Designing a nanobody against a DksA C4-type domain-containing protein

Target sequence, from Arcobacteraceae: MEENFEERIIETIQKSKSRLSEENRAKLNELELFKNKVPYQILNGWTDLVYELGKNIEELCKLANCELPQIEHIKSKYASLRFDYYFNSSVPRIVEKLIDSLIYEAEDKSERICEYCGADGEIRITKTGSWYLTTCDKCSKEKHDLVKNKDFEKRADKLTSEYSI

Starting nanobody sequence: QVQLVESGGGLVQPRGSLRLSCAASGFTDRFKVMSWYRQAPGKEREMVSTIFVRQGLVNYSDSVKGRFTISRDNAKNTVYLHMNSLKPEDTAVYYCNAYSKRLDPWGQGTQVTVSS

The two are predicted to dock like this:
């Protein structure tokens, strides 16, 4: 009762704060790395990106014969993936550097992957200018609050070239 | 240790101009994003302008569009805010922020005061 109750609370929180479909949330939950059930604060199009990142981290830790890290955040920030972790105990510095390299690669890739659907995408800004998302043309059109960054890029390129070169 | 240092603030008359600078030190890589925020007395901190360093993409709040320009020195981790046609409502402490590789530092701020 008490253990099952706490596990149900954790699961309910993850479900309510995750922005994935049930299928995609369940896919990520299969990984041992994600057993603490941190919310997936990303859209469905980055599911496979995060899955492959998680598998690669698990394989790295297995090869290094060290514990898995704890995942702190999986979220979208500045139109790119942000994936935060920590270790409860000391691990070799090279392991942390290698994990960081895997994460940086995935975060860089996320800037070209539509967060909604996984197709090729580019950074876009909402019409209000308050949010950044990486989207493809199709998803951008379907979400009427998104503007193509080209309107901002055209204006910004002119101003930037006047001052930054 | 990464530090951001703002400079260029001061007292200016309405319709005047200022250039703010934000210099980064202690970080050898390029930041992904560099931004200007401001906070007026009694108000929440708000975004003024943002530049995505690799993509060259910029964003401006509606309140400063057409008057302010963000730019970057290609040789350094330095960002500028060129402020023109200044208004009393632009009076605030202006903060520089940067983001990359889990580093999200803020500067100490520089005061801009617009009054006759």
């Amino acid at each position: 009762m008490e253990e099952n109750f706490e596990e149900r609370i954790i699961e309910t929180i993850q479900k309510s704060k995750s922005r994935l479909s049930e299928e995609n949330r369940a896919k990520l939950n299969e990984l041992e790395l994600f057993k603490n059930k941190v919310p997936y604060q990303i859209l469905n199009g980055w599911t496979d990106l995060v899955y492959e990142l998680g598998k690669n981290i698990e394989e790295l830790c297995k090869l290094a014969n060290c514990e898995l890290p704890q995942i702190e955040h999986i979220k979208s920030k500045y139109a790119s993936l942000r994936f935060d972790y920590y270790f409860n105990s000391s691990v070799p510095r090279i392991v942390e550097k290698l994990i960081d390299s895997l994460i940086y690669e995935a975060e860089d890739k996320s800037e070209r992957i539509c967060e909604y659907c996984g197709a090729d995408g580019e950074i876009r800004i909402t019409k209000t200018g308050s949010w950044y998302l990486t989207t493809c043309d199709k998803c951008s059109k379907e979400k009427h609050d998104l503007v193509k960054n080209k309107d901002f890029e055209k204006r910004a390129d002119k101003l930037t070239s006047e001052y930054s070169i | 240790q990464v530090q951001l240092v703002e400079s260029g603030g001061g007292l200016v008359q309405p319709r005047g101009s200022l250039r703010l600078s934000c210099a980064a030190s202690g970080f050898t890589d390029r930041f992904k994003v560099m931004s200007w925020y401001r906070q007026a007395p009694g108000k929440e901190r708000e975004m003024v302008s943002t530049i995505f360093v690799r993509q060259g993409l910029v964003n401006y709040s509606d309140s400063v569009k057409g008057r302010f320009t963000i730019s970057r020195d290609n040789a350094k981790n330095t960002v500028y805010l060129h402020m023109n046609s200044l208004k009393p409502e632009d009076t605030a402490v202006y903060y520089c922020n940067a983001y990359s590789k889990r580093l999200d530092p803020w500067g100490q701020g520089t005061q801009v005061t617009v009054s006759s």

The site on this DksA C4-type domain-containing protein combines an acidic helical face (D100, Y104, E107, D108, E111), a basic patch (K77, R82) and a hydrophobic surface (Y78, I123, I125, Y132). Numbering is sequential along each chain and follows no antibody scheme.

All structures and outcomes here are computed, and none is measured. Each variant is compared with the baseline, the best design so far.

Problem: What does Q55N in CDR2 do?

Solution: Predicted affinity is lower, so the baseline stays. Glutamine hydrogen-bonds to target E111 and rests against I123. Asparagine, one carbon shorter, loses the bond and only grazes I123, suggesting that reach matters here.

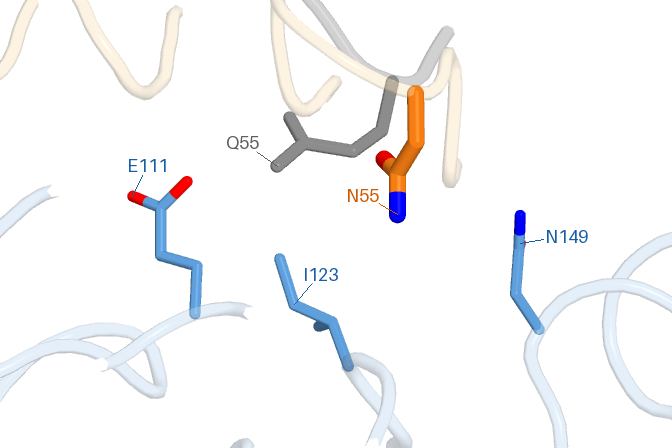
Q55N, with the old side chain gray, the new one orange and target E111, I123 and N149 blue. Each close-up shows one of several predicted models, with close polar atoms joined by dashes; some don't hold up in repeat predictions, and the text doesn't count them.

Problem: How do V33I in CDR1 and D104Y in CDR3 fare?

Solution: The variant is a poorer predicted binder and is dropped. Position 33 still meets target Y78, but the new tyrosine gives up the salt bridge to target K77. The pose shifts, and binder Y99 loses its packing against both residues. The missing charge is a plausible cause.

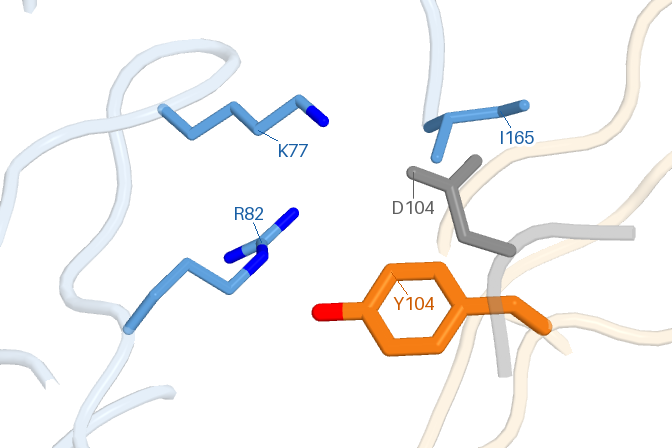
D104Y with target K77, R82 and I165.

Problem: What follows from V53L, R54K and V58T in CDR2?

Solution: Predicted binding is about the same, and the baseline stands. Position 53 has no steady partner either way, and threonine 58 only brushes target A156, where valine packed. Position 54 moves its salt bridge from target E111 to D108, perhaps an even trade.

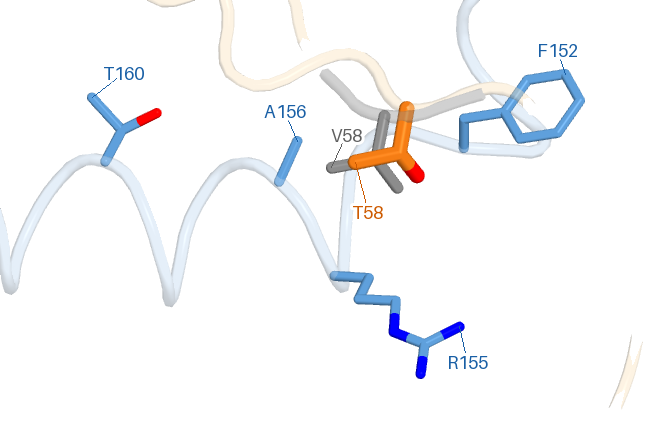
V58T with target F152, R155, A156 and T160.

Problem: What about D29F in CDR1 with D104E in CDR3?

Solution: Predicted affinity is higher, and both mutations enter the baseline. Glutamate keeps the salt bridge to target K77, while position 29 has no steady contact before or after. In the shifted pose, binder Y99 hydrogen-bonds to target R82 and binder R102 packs against it. Neither mutation can be credited alone.

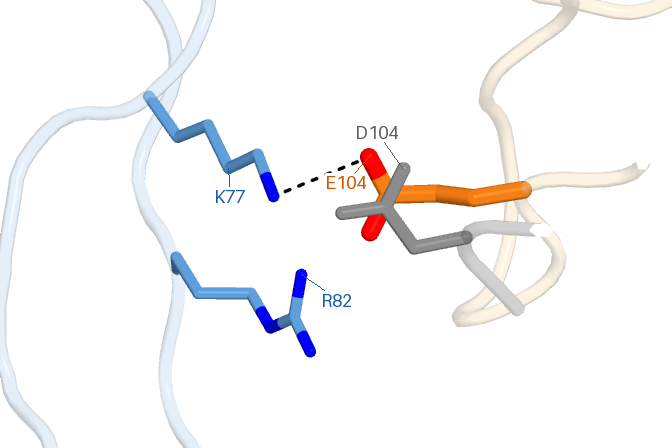
D104E with target K77 and R82.

Problem: How does K101S in CDR3 compare?

Solution: Predicted affinity is essentially unchanged, so lysine stays. Packing against target Y104 gives way to a hydrogen bond with target E107, and the two may roughly balance.

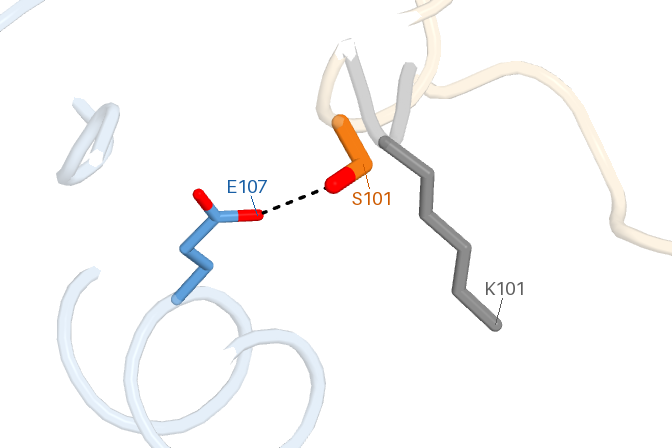
K101S with target E107, the old binder overlaid on the new pose.

Problem: What is the effect of F52S in CDR2?

Solution: Predicted binding is far weaker, and the mutation is discarded. Phenylalanine lies against target Y78, I123 and Y132, whereas serine reaches only Y132. Binder N59 also loses its hold on that tyrosine. This hydrophobic surface appears to need a large nonpolar partner.

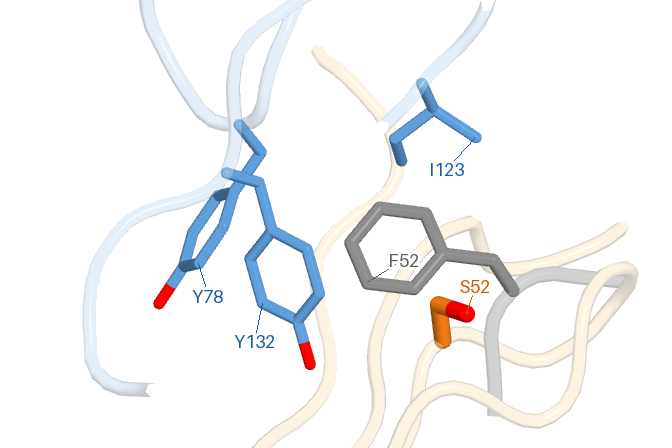
F52S with target Y78, I123 and Y132.

Problem: What happens with K32L, V58T and K101S, one in each CDR?

Solution: The combination is disfavored by the calculation and set aside. Leucine 32 makes only glancing contacts, replacing a hydrogen bond to target S80 and a salt bridge to E111. Threonine 58 skims the target, and serine 101 again bonds to target E107. Contacts with target R82 also thin out, so the cost cannot be pinned on one mutation.

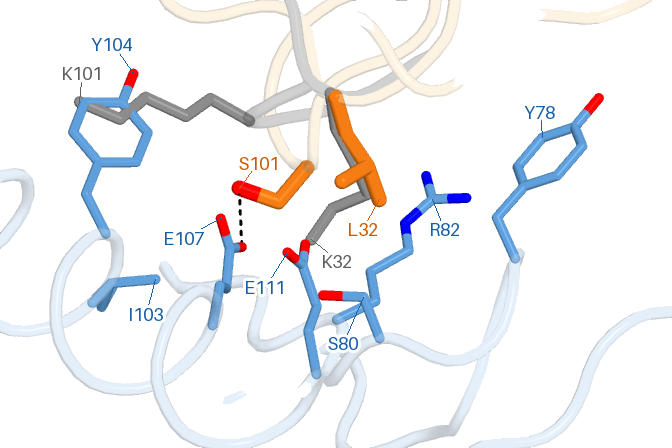
K32L and K101S with target residues including S80, Y104, E107 and E111.

Problem: How do R54K and L57M in CDR2 fare with Y99F in CDR3?

Solution: Together they are expected to hurt, and none is kept. Lysine 54 loses the salt bridge to target E111 while remaining near the like-charged R112. Methionine 57 keeps target I123 and trades I125 for Y132 and N149. Phenylalanine 99 retains its packing but lacks the hydroxyl to bond with target R82. The lost polar contacts may explain the decline.

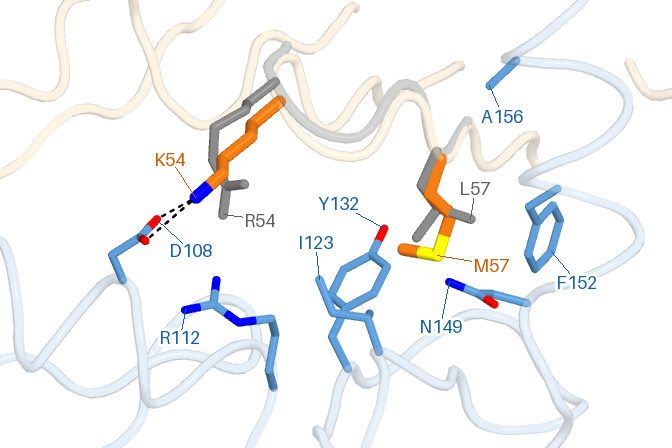
L57M and R54K with target residues including R112, I123, Y132 and N149.

Problem: What does F31I in CDR1 do alongside V58T and K101S?

Solution: This variant is a better predicted binder and becomes the baseline. Positions 31 and 58 have no steady contacts before or after, and serine 101 bonds to target E107. The pose shifts, bringing binder R30 onto target Y104 and E107. F31I may reshape CDR1, but no variant isolates it.

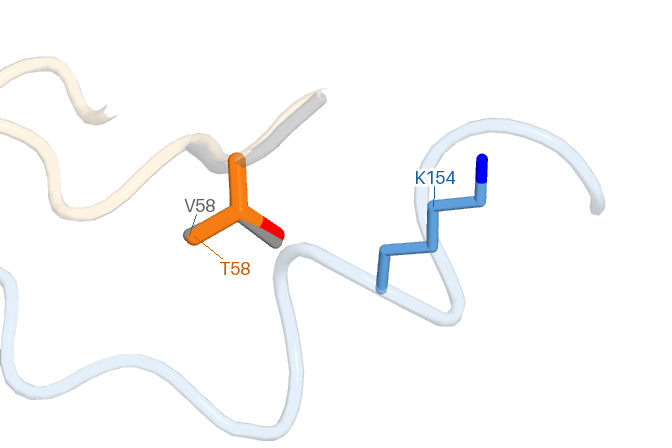
V58T with target K154, the old binder overlaid on the new pose.

Problem: What comes of R30K in CDR1 with L57D in CDR2?

Solution: Predicted binding holds about level, leaving the baseline in place. Lysine 30 gives up arginine's salt bridges to target E107 and D108 and most of its contact with Y104. Position 57 moves from target Y132 to I123 and N149. Binder F29 settles against target D100, S101 and Y104, possibly compensating.

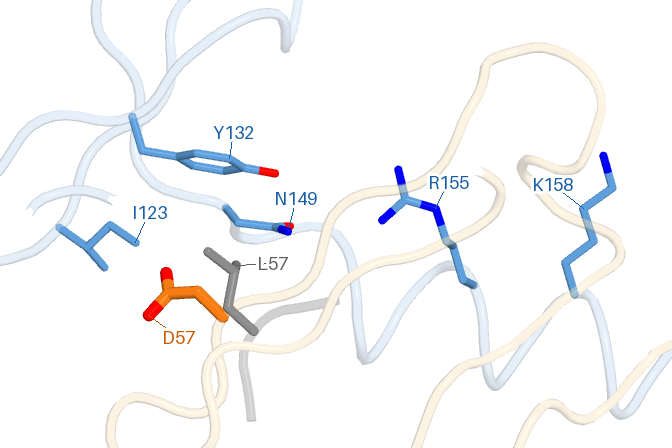
L57D with target residues including I123, Y132 and N149.

Problem: What about F29D in CDR1 with V53I in CDR2?

Solution: The calculation shows no clear preference, and neither is adopted. Although the pose shifts, neither position has a steady target contact before or after, which may explain the tolerance.

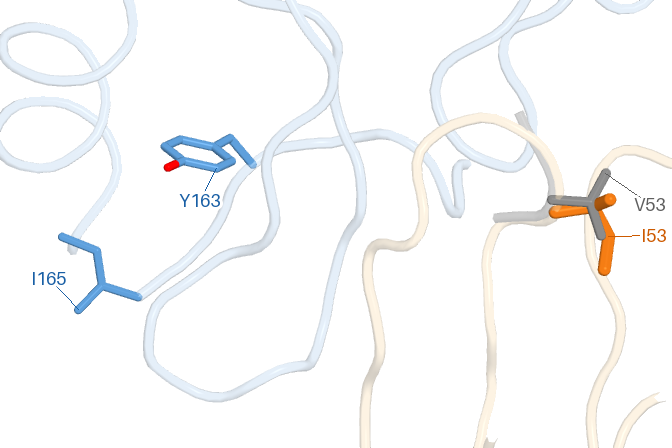
V53I with target Y163 and I165.

Problem: What does K32L in CDR1 do alone?

Solution: Predicted binding is stronger, and leucine joins the baseline. Lysine's salt bridges to target E107, D108 and E111 give way to packing against E111. Binder R30 loses some contacts as the pose shifts, but binder F29 comes to rest on target D100, S101 and Y104. That packing may outweigh the salt bridges, whose charges must shed water to pair. K32L was part of a disfavored variant earlier, so its value probably depends on its neighbors.

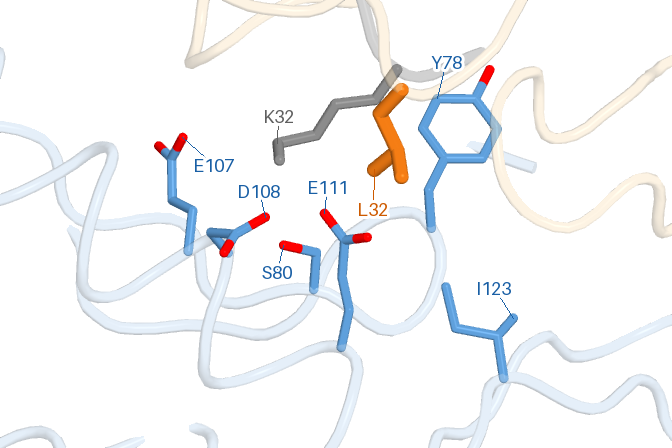
K32L with target residues including E107, D108 and E111.

Problem: How do F52Y in CDR2 and S101G in CDR3 compare?

Solution: Predicted affinity is far lower, and both are rejected. Tyrosine 52 keeps the ring's contacts and adds a hydrogen bond to the backbone of target Y78, while glycine 101 loses the bond to target E107. The contacts do not readily explain so large a drop. A floppier CDR3 or a poorly accommodated hydroxyl could contribute.

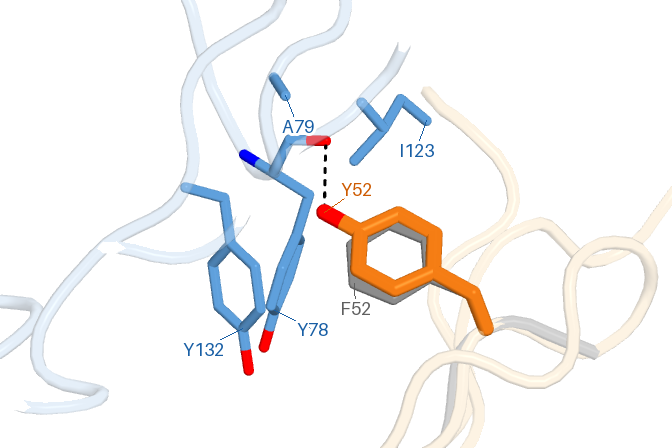
F52Y with target Y78, A79, I123 and Y132.

Problem: What follows from L32K in CDR1 with R54K in CDR2?

Solution: The result is a poorer predicted binder, so the baseline holds. Lysine 32 regains its salt bridges, but binder F29 leaves the target helix, reversing the earlier trade. Lysine 54 keeps target E111 and loses D108. Since K32L alone was favored, undoing it probably accounts for at least part of the loss.

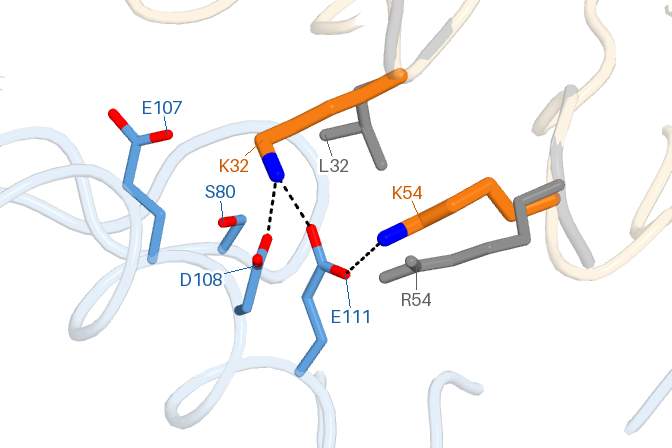
L32K and R54K with target S80, E107, D108 and E111.

Problem: What is the effect of N97L in CDR3?

Solution: Predicted affinity is much the same, and asparagine remains. Either side chain only grazes target Y78, and a new hydrogen bond from binder E104 to that tyrosine brings no evident benefit.

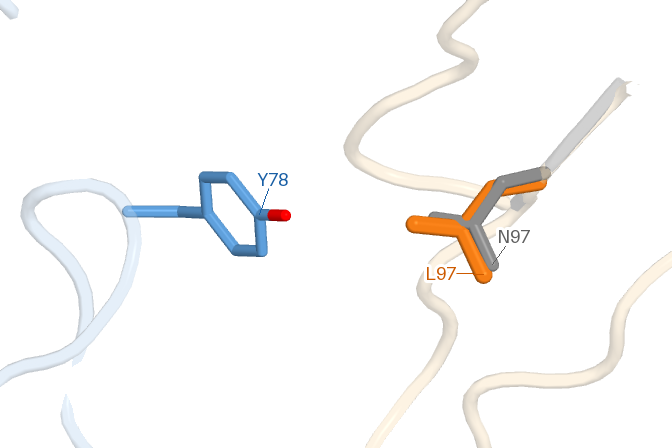
N97L with target Y78.

Problem: What happens with Y99D and R102W in CDR3?

Solution: The pair is expected to hurt greatly and is not kept. Aspartate 99 gains salt bridges to target K77 and R82. Tryptophan 102, however, merely leans on target D84, where arginine bridged to D100 and E107 and packed against R82 and I103. Binder R30 also switches partners as the pose shifts. Losing either the tyrosine ring or the arginine could be responsible.

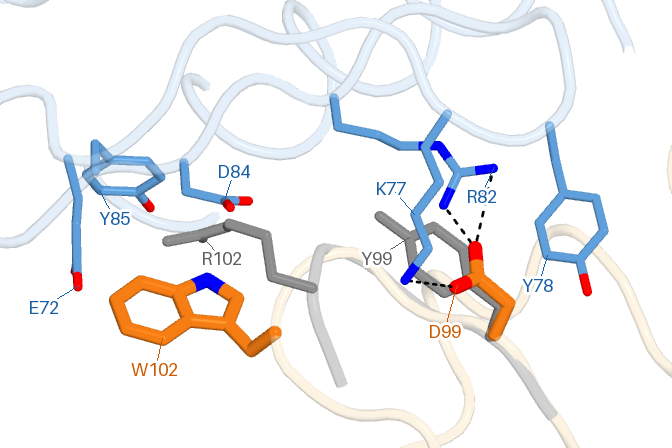
R102W and Y99D with target residues including K77, Y78, R82 and D84.

The best design carries D29F, F31I, K32L, V58T, K101S and D104E. It is a far better predicted binder than the start, and its interface is modelled with confidence.

Final sequence: QVQLVESGGGLVQPRGSLRLSCAASGFTFRILVMSWYRQAPGKEREMVSTIFVRQGLTNYSDSVKGRFTISRDNAKNTVYLHMNSLKPEDTAVYYCNAYSSRLEPWGQGTQVTVSS

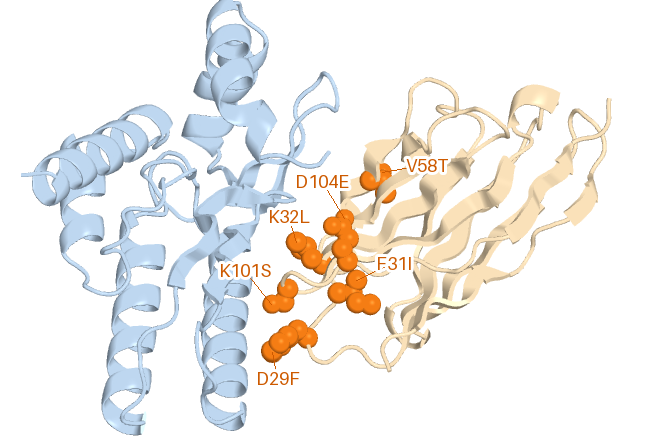
The final complex, with the target pale blue, the binder pale orange and the mutated side chains as orange spheres.

Along the target's acidic helix, the predictions favor arginines at binder positions 30, 54 and 102, with hydrogen bonds from binder Q55 and S101. Extra positive charge is not always preferred: leucine is favored over lysine at 32, in a pose where binder F29 packs against the helix. The hydrophobic surface suits a nonpolar ring at 52, flanked by binder V33, L57 and N59. Target K77 suits a tyrosine at binder position 99 and an acid at 104.

The predictions argue against serine at binder position 52 or a shorter amide at 55. Less certainly, because these mutations came in groups, they also argue against removing the acid at 104, pairing F52Y with S101G, or replacing Y99 and R102 together.